A tryptophan sits in a loop near the N-terminus of the target, a DUF4259 domain-containing protein from Actinomycetes. Its large aromatic ring belongs to a binding site that mixes nonpolar side chains with many acidic ones. The binder is a helical minibinder of 81 residues. None of these designs has been made or assayed, so every structure and binding effect here is computed.

Target sequence: MGTWGIGHFDNDEAADSANELDDLPAGERGALIRTTLEAAAGNSGYLEAPEGMLAVAVAALVASQVPGGDPVDESYGPEEPIPVLPTELRALAVRAIDRALAEKSELDELWEEPDRPSWLAELDRLREVPATA

Starting binder: PRLGLFSYIIYQAFEAADKIEDPEERKKVVKETMEKLIAKVEDPRNKRKALKILEDILSDAQRFRISPRMRRMFKAKLAAQ

Here is the predicted structure of the unmutated complex.
Amino acid sequence: MGTWGIGHFDNDEAADSANELDDLPAGERGALIRTTLEAAAGNSGYLEAPEGMLAVAVAALVASQVPGGDPVDESYGPEEPIPVLPTELRALAVRAIDRALAEKSELDELWEEPDRPSWLAELDRLREVPATA
Amino acid sequence: PRLGLFSYIIYQAFEAADKIEDPEERKKVVKETMEKLIAKVEDPRNKRKALKILEDILSDAQRFRISPRMRRMFKAKLAAQ
């Protein structure tokens, strides 16, 4: 697991997932996004950092489609368009973000001072978009 | 969990520059090391992403960071492999 910034795609896991999404037929991309979010949101055990990082990254893709949401700002995201995602993925994205910030989350444990406040602020901004739509 | 491609390239560059005190010389070593490793990347998408990482490092962007925890983790993973 490696991270070079606080952006949601500033890590190897998310950058690899972006390539995987680009390789899928356009109609299958939503299913991968849903499965990734479900794996994190539904994990009642220990959430490994790769799963948390993937969930945050695809949550950013969901948020980018919400009216008023920011486009994915990182150069490391998918190059191919993501078809319009089902609106129920917005609530799922919020649950996945909340799971990544909860106890038993390796991603949450790895973000320490001094960068933790900046990282938390970015996740809070990300969470607001699908939560208020 | 193996060290990913981009983290490997970044780690190698910063390790190569680790003991260099002069900031301009450090930038040169990071640039040269990354360029050599990027030249070996076969997937053009990954090559573009690695070049963007290099561009961000060289621009001295305040938000671009390799945390001490990330460095410890890279060293531990490389030792375990």
């Amino acid at each position: 697991m490696g991270t070079w910034g606080i952006g949601h795609f500033d890590n190897d896991e998310a950058a690899d997932s972006a390539n995987e999404l680009d390789d899928l037929p356009a109609g299958e991309r939503g299913a991968l996004i849903r499965t990734t979010l479900e794996a994190a949101a539904g994990n009642s055990g220990y959430l490994e950092a790769p799963e948390g990082m993937l969930a945050v990254a695809v949550a950013a893709l969901v948020a980018s489609q919400v009216p008023g949401g920011d486009p994915v700002d990182e150069s490391y995201g998918p190059e191919e368009p993501i078809p319009v995602l089902p609106t129920e993925l917005r609530a799922l994205a919020v649950r996945a973000i909340d799971r990544a910030l909860a106890e038993k989350s390796e991603l949450d444990e790895l973000w320490e001072e001094p960068d933790r406040p900046s990282w938390l602020a970015e996740l809070d901004r990300l969470r607001e978009v699908p939560a208020t739509a | 969990p193996r060290l990913g491609l981009f983290s490997y390239i970044i780690y190698q560059a910063f390790e190569a520059a680790d003991k260099i005190e002069d900031p301009e010389e450090r930038k040169k070593v990071v640039k040269e090391t990354m360029e050599k490793l990027i030249a070996k990347v076969e997937d053009p998408r990954n090559k573009r992403k690695a070049l963007k990482i290099l561009e961000d490092i060289l621009s001295d962007a305040q938000r671009f960071r390799i945390s001490p925890r990330m460095r410890r983790m890279f060293k531990a993973k490389l030792a375990a492999q």

The tryptophan is target W4, and at the outset binder F6, I10, I53 and F64 gather around it. Every edit is in the binder, and each design is compared with the parent sequence, the best one found up to that point.

## Design 1: R2P and I53V

With R2P and I53V, the binder is predicted to bind more weakly. Loop residue R2 only grazes target M1, and proline makes no lasting contact. In helix 3, V53 keeps isoleucine's contacts with target W4 and Y76 and adds a backbone hydrogen bond to Y76. The smaller valine may fill the space less well, but either edit could be responsible. Neither is kept.

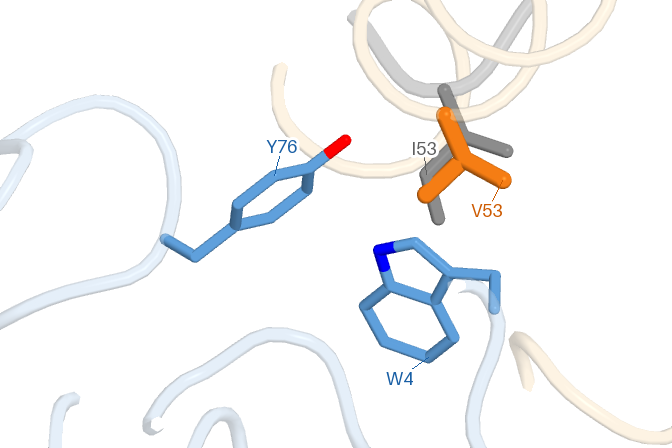
I53V beside target W4 and Y76, with the old side chain in gray, the new one in orange and target residues in blue. Each close-up shows one of several predicted models, with close polar atoms joined by dashes; the text counts only contacts that most of the models share.

## Design 2: M70W

M70W is predicted to make the binder bind more tightly. In helix 4, methionine lies against target G2 and T3. Tryptophan keeps T3 and reaches target M53, L107, L110 and W111, a nonpolar patch that plausibly suits its broad ring. Binder L5 and S7 also gain hydrogen bonds, to target D12 and the T3 backbone respectively. This becomes the parent sequence.

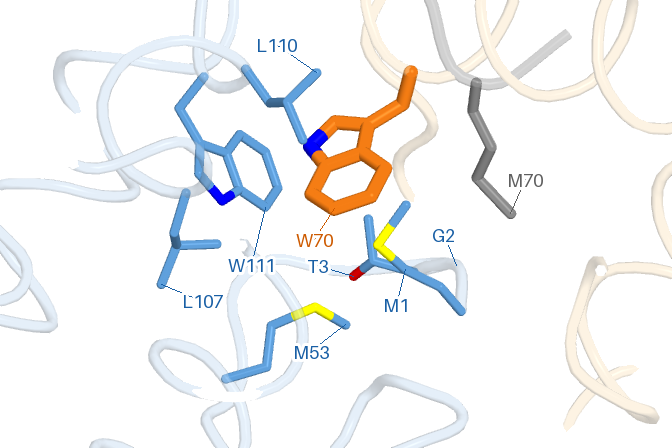
M70W with target T3, M53, L107, L110 and W111.

## Design 3: M73Y

Predicted binding is about the same with M73Y. This helix 4 position trades target M1 for A49 and E106 while keeping L110. The binder settles a little differently, gaining hydrogen bonds to target N19 and Y76 and losing others to M1 and D12. These changes may cancel, and the parent sequence stands.

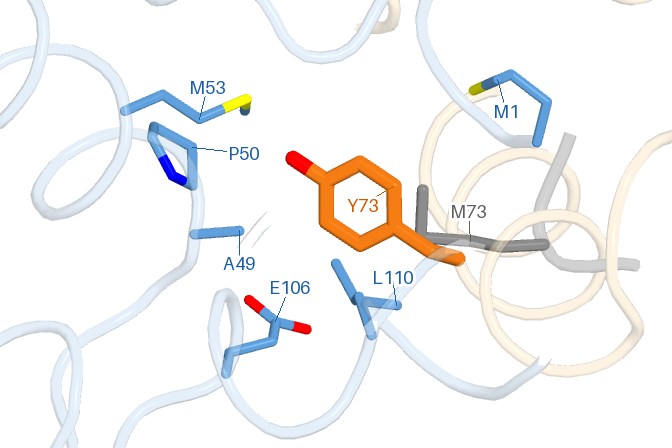
M73Y with target M1, A49, E106 and L110.

## Design 4: F6W and N46L

The design carrying F6W and N46L is predicted to bind far more weakly. In helix 1, W6 still meets target W4, D12 and A15, but exchanges a backbone hydrogen bond to D12 for a hydrogen bond to D16. In helix 3, leucine cannot reproduce the hydrogen bond from N46 to target N19, and binder R45 and K49 lose bonds to the target backbone nearby. A disrupted polar cluster is a likely cause, though the larger ring may contribute. Both edits are dropped.

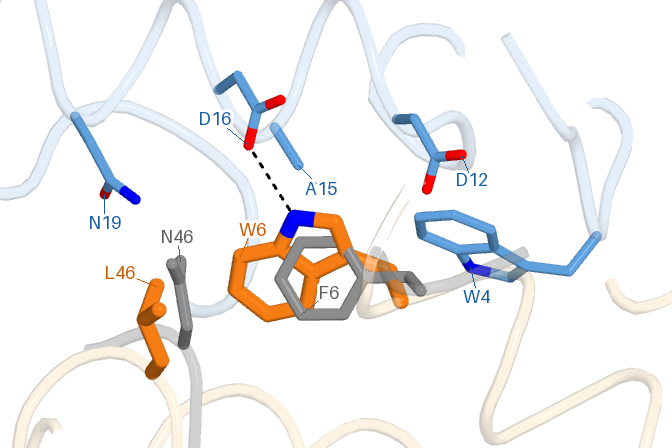
F6W and N46L with target W4, D12, A15, D16 and N19.

## Design 5: L5F and R45Q

Together, L5F and R45Q are predicted to bind much more weakly than the parent sequence. Position 5, in helix 1, loses its backbone hydrogen bond to target D12. In helix 3, R45 forms a salt bridge with target D23 and a hydrogen bond to the N19 backbone. Neutral glutamine still touches N19 but offers D23 only a hydrogen bond. The missing charge may matter on this acidic surface, although L5F could share the blame. The pair is discarded.

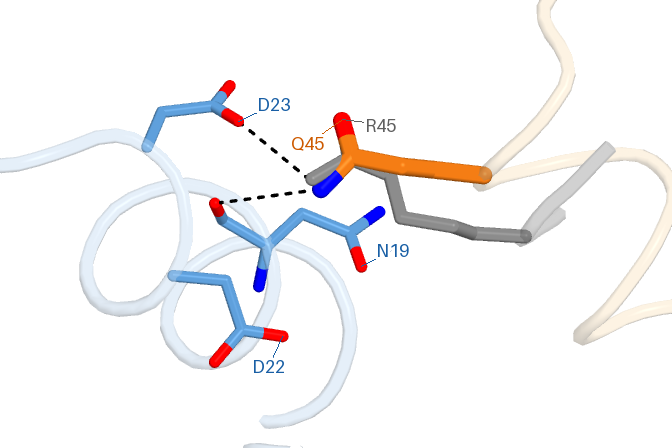
R45Q with target N19, D22 and D23.

## Design 6: L51K

L51K is predicted to bind far more weakly, and the complex can no longer be modelled reliably. L51, in helix 3, has no persistent contact with the target. It may support the binder's own hydrophobic core, where a charged lysine would be costly. Leucine stays.

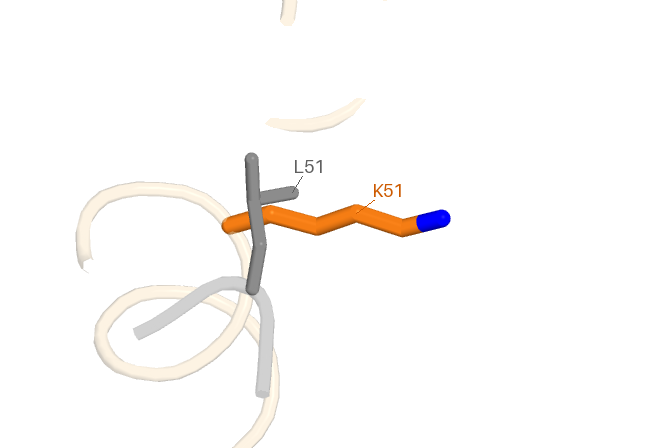
L51K, with no target residue close enough to be drawn.

## Design 7: F74Y

F74Y leaves predicted binding essentially unchanged. Phenylalanine in helix 4 rests against target G2 and T3, and tyrosine hydrogen-bonds to the backbone of both. A new hydrogen bond often gains little because it replaces bonds to water, which may be the case here. The edit is not adopted.

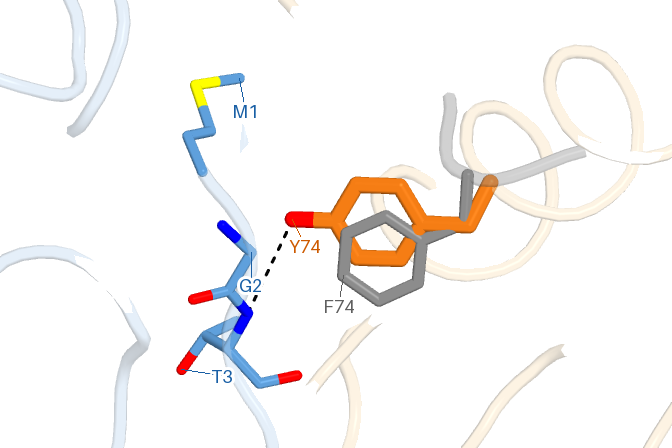
F74Y with target M1, G2 and T3.

## Design 8: L3K and I66L

The binder with L3K and I66L is predicted to bind more weakly. Loop residue L3 loses its faint contact with target M1. In helix 4, I66 brushes target T3, W4 and D115, whereas leucine brushes only T3. Binder R2, L5 and S7 also lose hydrogen bonds, suggesting that the binder's N-terminal end sits less securely, through either edit. The parent sequence is retained.

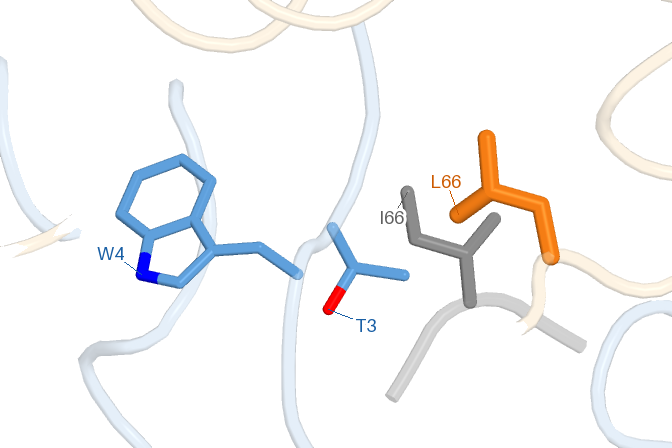
I66L with target T3 and W4.

## Design 9: S7K and I10M

Combining S7K and I10M gives a design predicted to bind far more weakly. In helix 1, S7 hydrogen-bonds to target D12 and the T3 backbone, while I10 leans on target W4. Neither replacement holds a contact, the binder moves, and its F6 also leaves W4. Lysine might seem a natural partner for aspartate, but it may be too long for a space that fits serine. The two effects cannot be separated, and neither edit is kept.

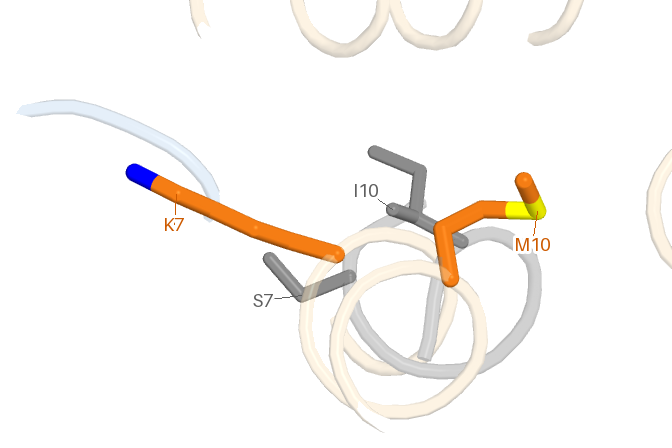
S7K and I10M, with the old binder laid onto the new pose and no target residue close enough to be drawn.

## Design 10: P68L and M73Y

With P68L and M73Y, the binder is predicted to bind more tightly. In helix 4, position 68 gives up its contact with target P114, and position 73 keeps L110 but leaves M1. Elsewhere, binder D56 and Q62 gain hydrogen bonds to target Y76 and D115 respectively. M73Y alone made little difference to the same parent, which points to P68L or the combination. Replacing proline may let the helix adjust, though the direct contacts do not explain the gain. Both edits enter the parent sequence.

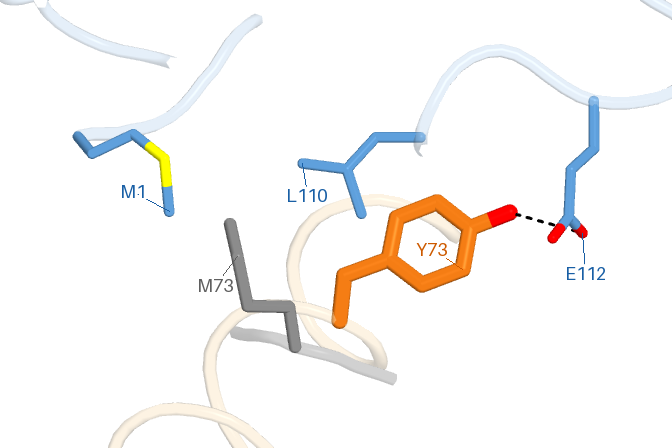
M73Y with target M1, L110 and E112.

## Design 11: L3V

L3V is predicted to bind about as tightly as its parent. Valine skims target M1 just as leucine does, and the loss of binder R2's backbone hydrogen bond to M1 has no evident cost. This loop contact seems peripheral. The edit is left behind.

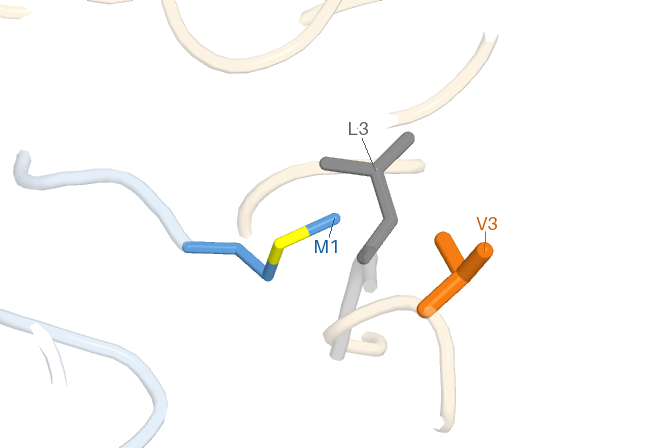
L3V with target M1.

## Design 12: K49R

Little changes in predicted binding with K49R. In helix 3, lysine hydrogen-bonds to target N19 and lies against Y76. Arginine keeps the N19 bond, touches target A15 and hydrogen-bonds to the Y76 backbone. Either long, positive side chain appears to serve, and lysine remains.

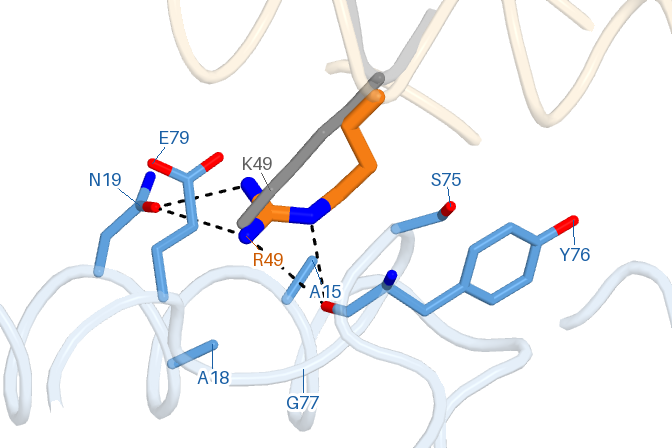
K49R with target A15, N19 and Y76.

## Design 13: D56N and I66H

D56N with I66H is predicted to bind neither more tightly nor more weakly. In helix 3, N56 preserves the hydrogen bond to target Y76, which apparently needs no charge. In this parent, I66 nestles among target T3, W4, G5, W111 and D115. Histidine stays against T3, W4 and W111 and hydrogen-bonds to T3 and D115, but binder Q62 and R65 lose their bonds to D115. The exchange looks roughly even and is not carried forward.

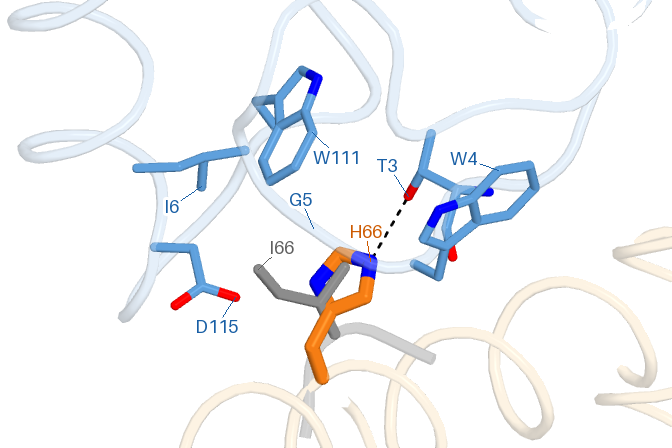
I66H with target T3, W4, G5, W111 and D115.

## Design 14: R2Y

R2Y has no clear effect on predicted binding. The loop's backbone hydrogen bond to target M1 disappears, and tyrosine finds no lasting partner. As in design 11, that bond seems dispensable. The parent sequence stays as it is.

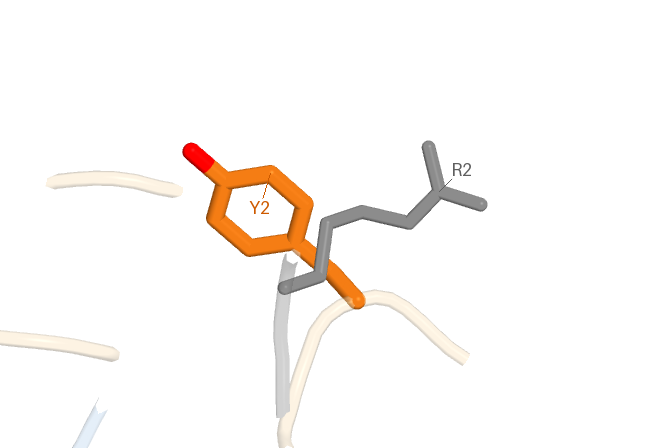
R2Y, with no target residue close enough to be drawn.

## Design 15: P44K and R71K

The pair P44K and R71K is predicted to bind more tightly. Neither position 44 in helix 3 nor position 71 in helix 4 holds a target contact before or after, so the contacts do not explain the result. Removing a helical proline or adding positive charge against an acidic target might help, but neither edit is tried alone. This becomes the parent sequence.

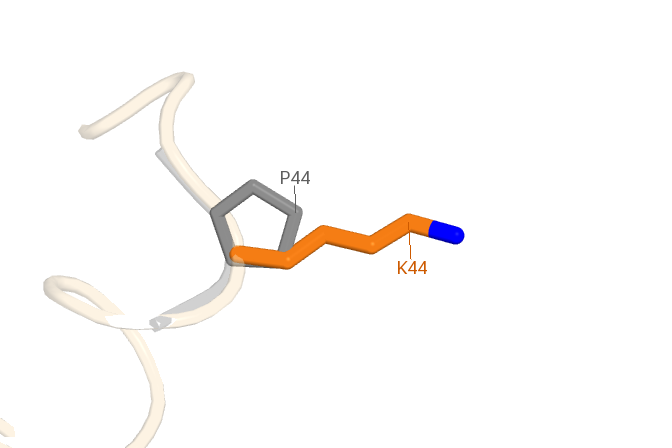
P44K, with no target residue close enough to be drawn.

## Design 16: R45S and R48N

With R45S and R48N, the binder is predicted to bind far more weakly. In helix 3, R45 engages target N19 and forms a salt bridge with D23, while R48 forms one with target E79. The short, neutral replacements lose all these contacts. Together with design 5, this suggests that reach and positive charge matter here, although R45 is never changed alone. Both arginines stay.

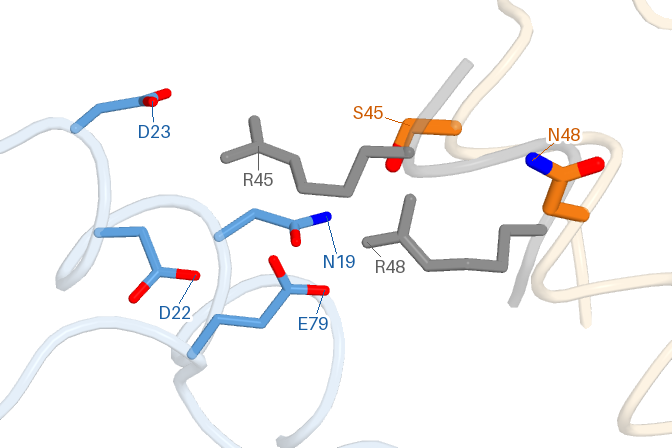
R45S and R48N with target N19, D22, D23 and E79.

## What the predictions favor

The best binder is design 15, which carries P44K, P68L, M70W, R71K and M73Y. It is predicted to bind far more tightly than the starting design, with a confidently modelled interface.

Final binder: PRLGLFSYIIYQAFEAADKIEDPEERKKVVKETMEKLIAKVEDKRNKRKALKILEDILSDAQRFRISLRWKRYFKAKLAAQ

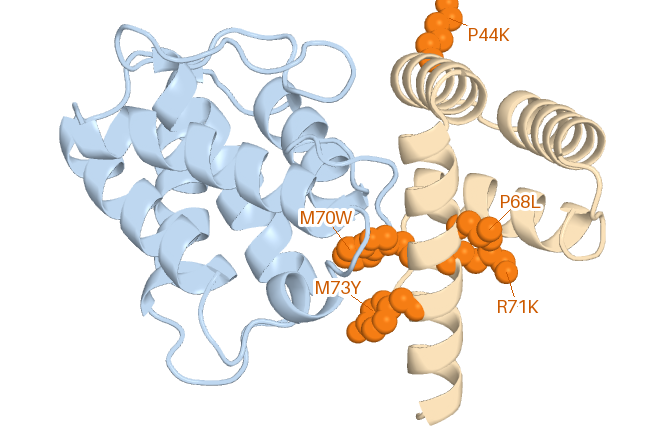
The whole final complex, with the target in pale blue, the binder in pale orange and side chains that differ from the start as orange spheres.

The predictions favor a nonpolar cradle for target W4, supplied by binder F6, I10, I53, I57 and I66. They also favor a large aromatic at binder position 70, reaching target M53, L110 and W111. M70W is the only edit that improves predicted binding on its own.

Around these contacts, the models favor a small polar residue at binder position 7 for target D12, hydrogen-bonding residues at 46 and 49 for N19, and long positive side chains at 45 and 48 for D23 and E79. The preferences at 7, 45, 46 and 48 rest on paired edits and are less certain. Position 49 accepts lysine or arginine, and 74 accepts phenylalanine or tyrosine.

The predictions argue against stripping charge from the helix 3 arginines, lengthening the side chains at 7 and 10 together, or putting lysine in place of L51. Both improving pairs replace a helical proline, so positions with little or no target contact deserve attention too, while extra hydrogen bonds alone do not ensure tighter predicted binding.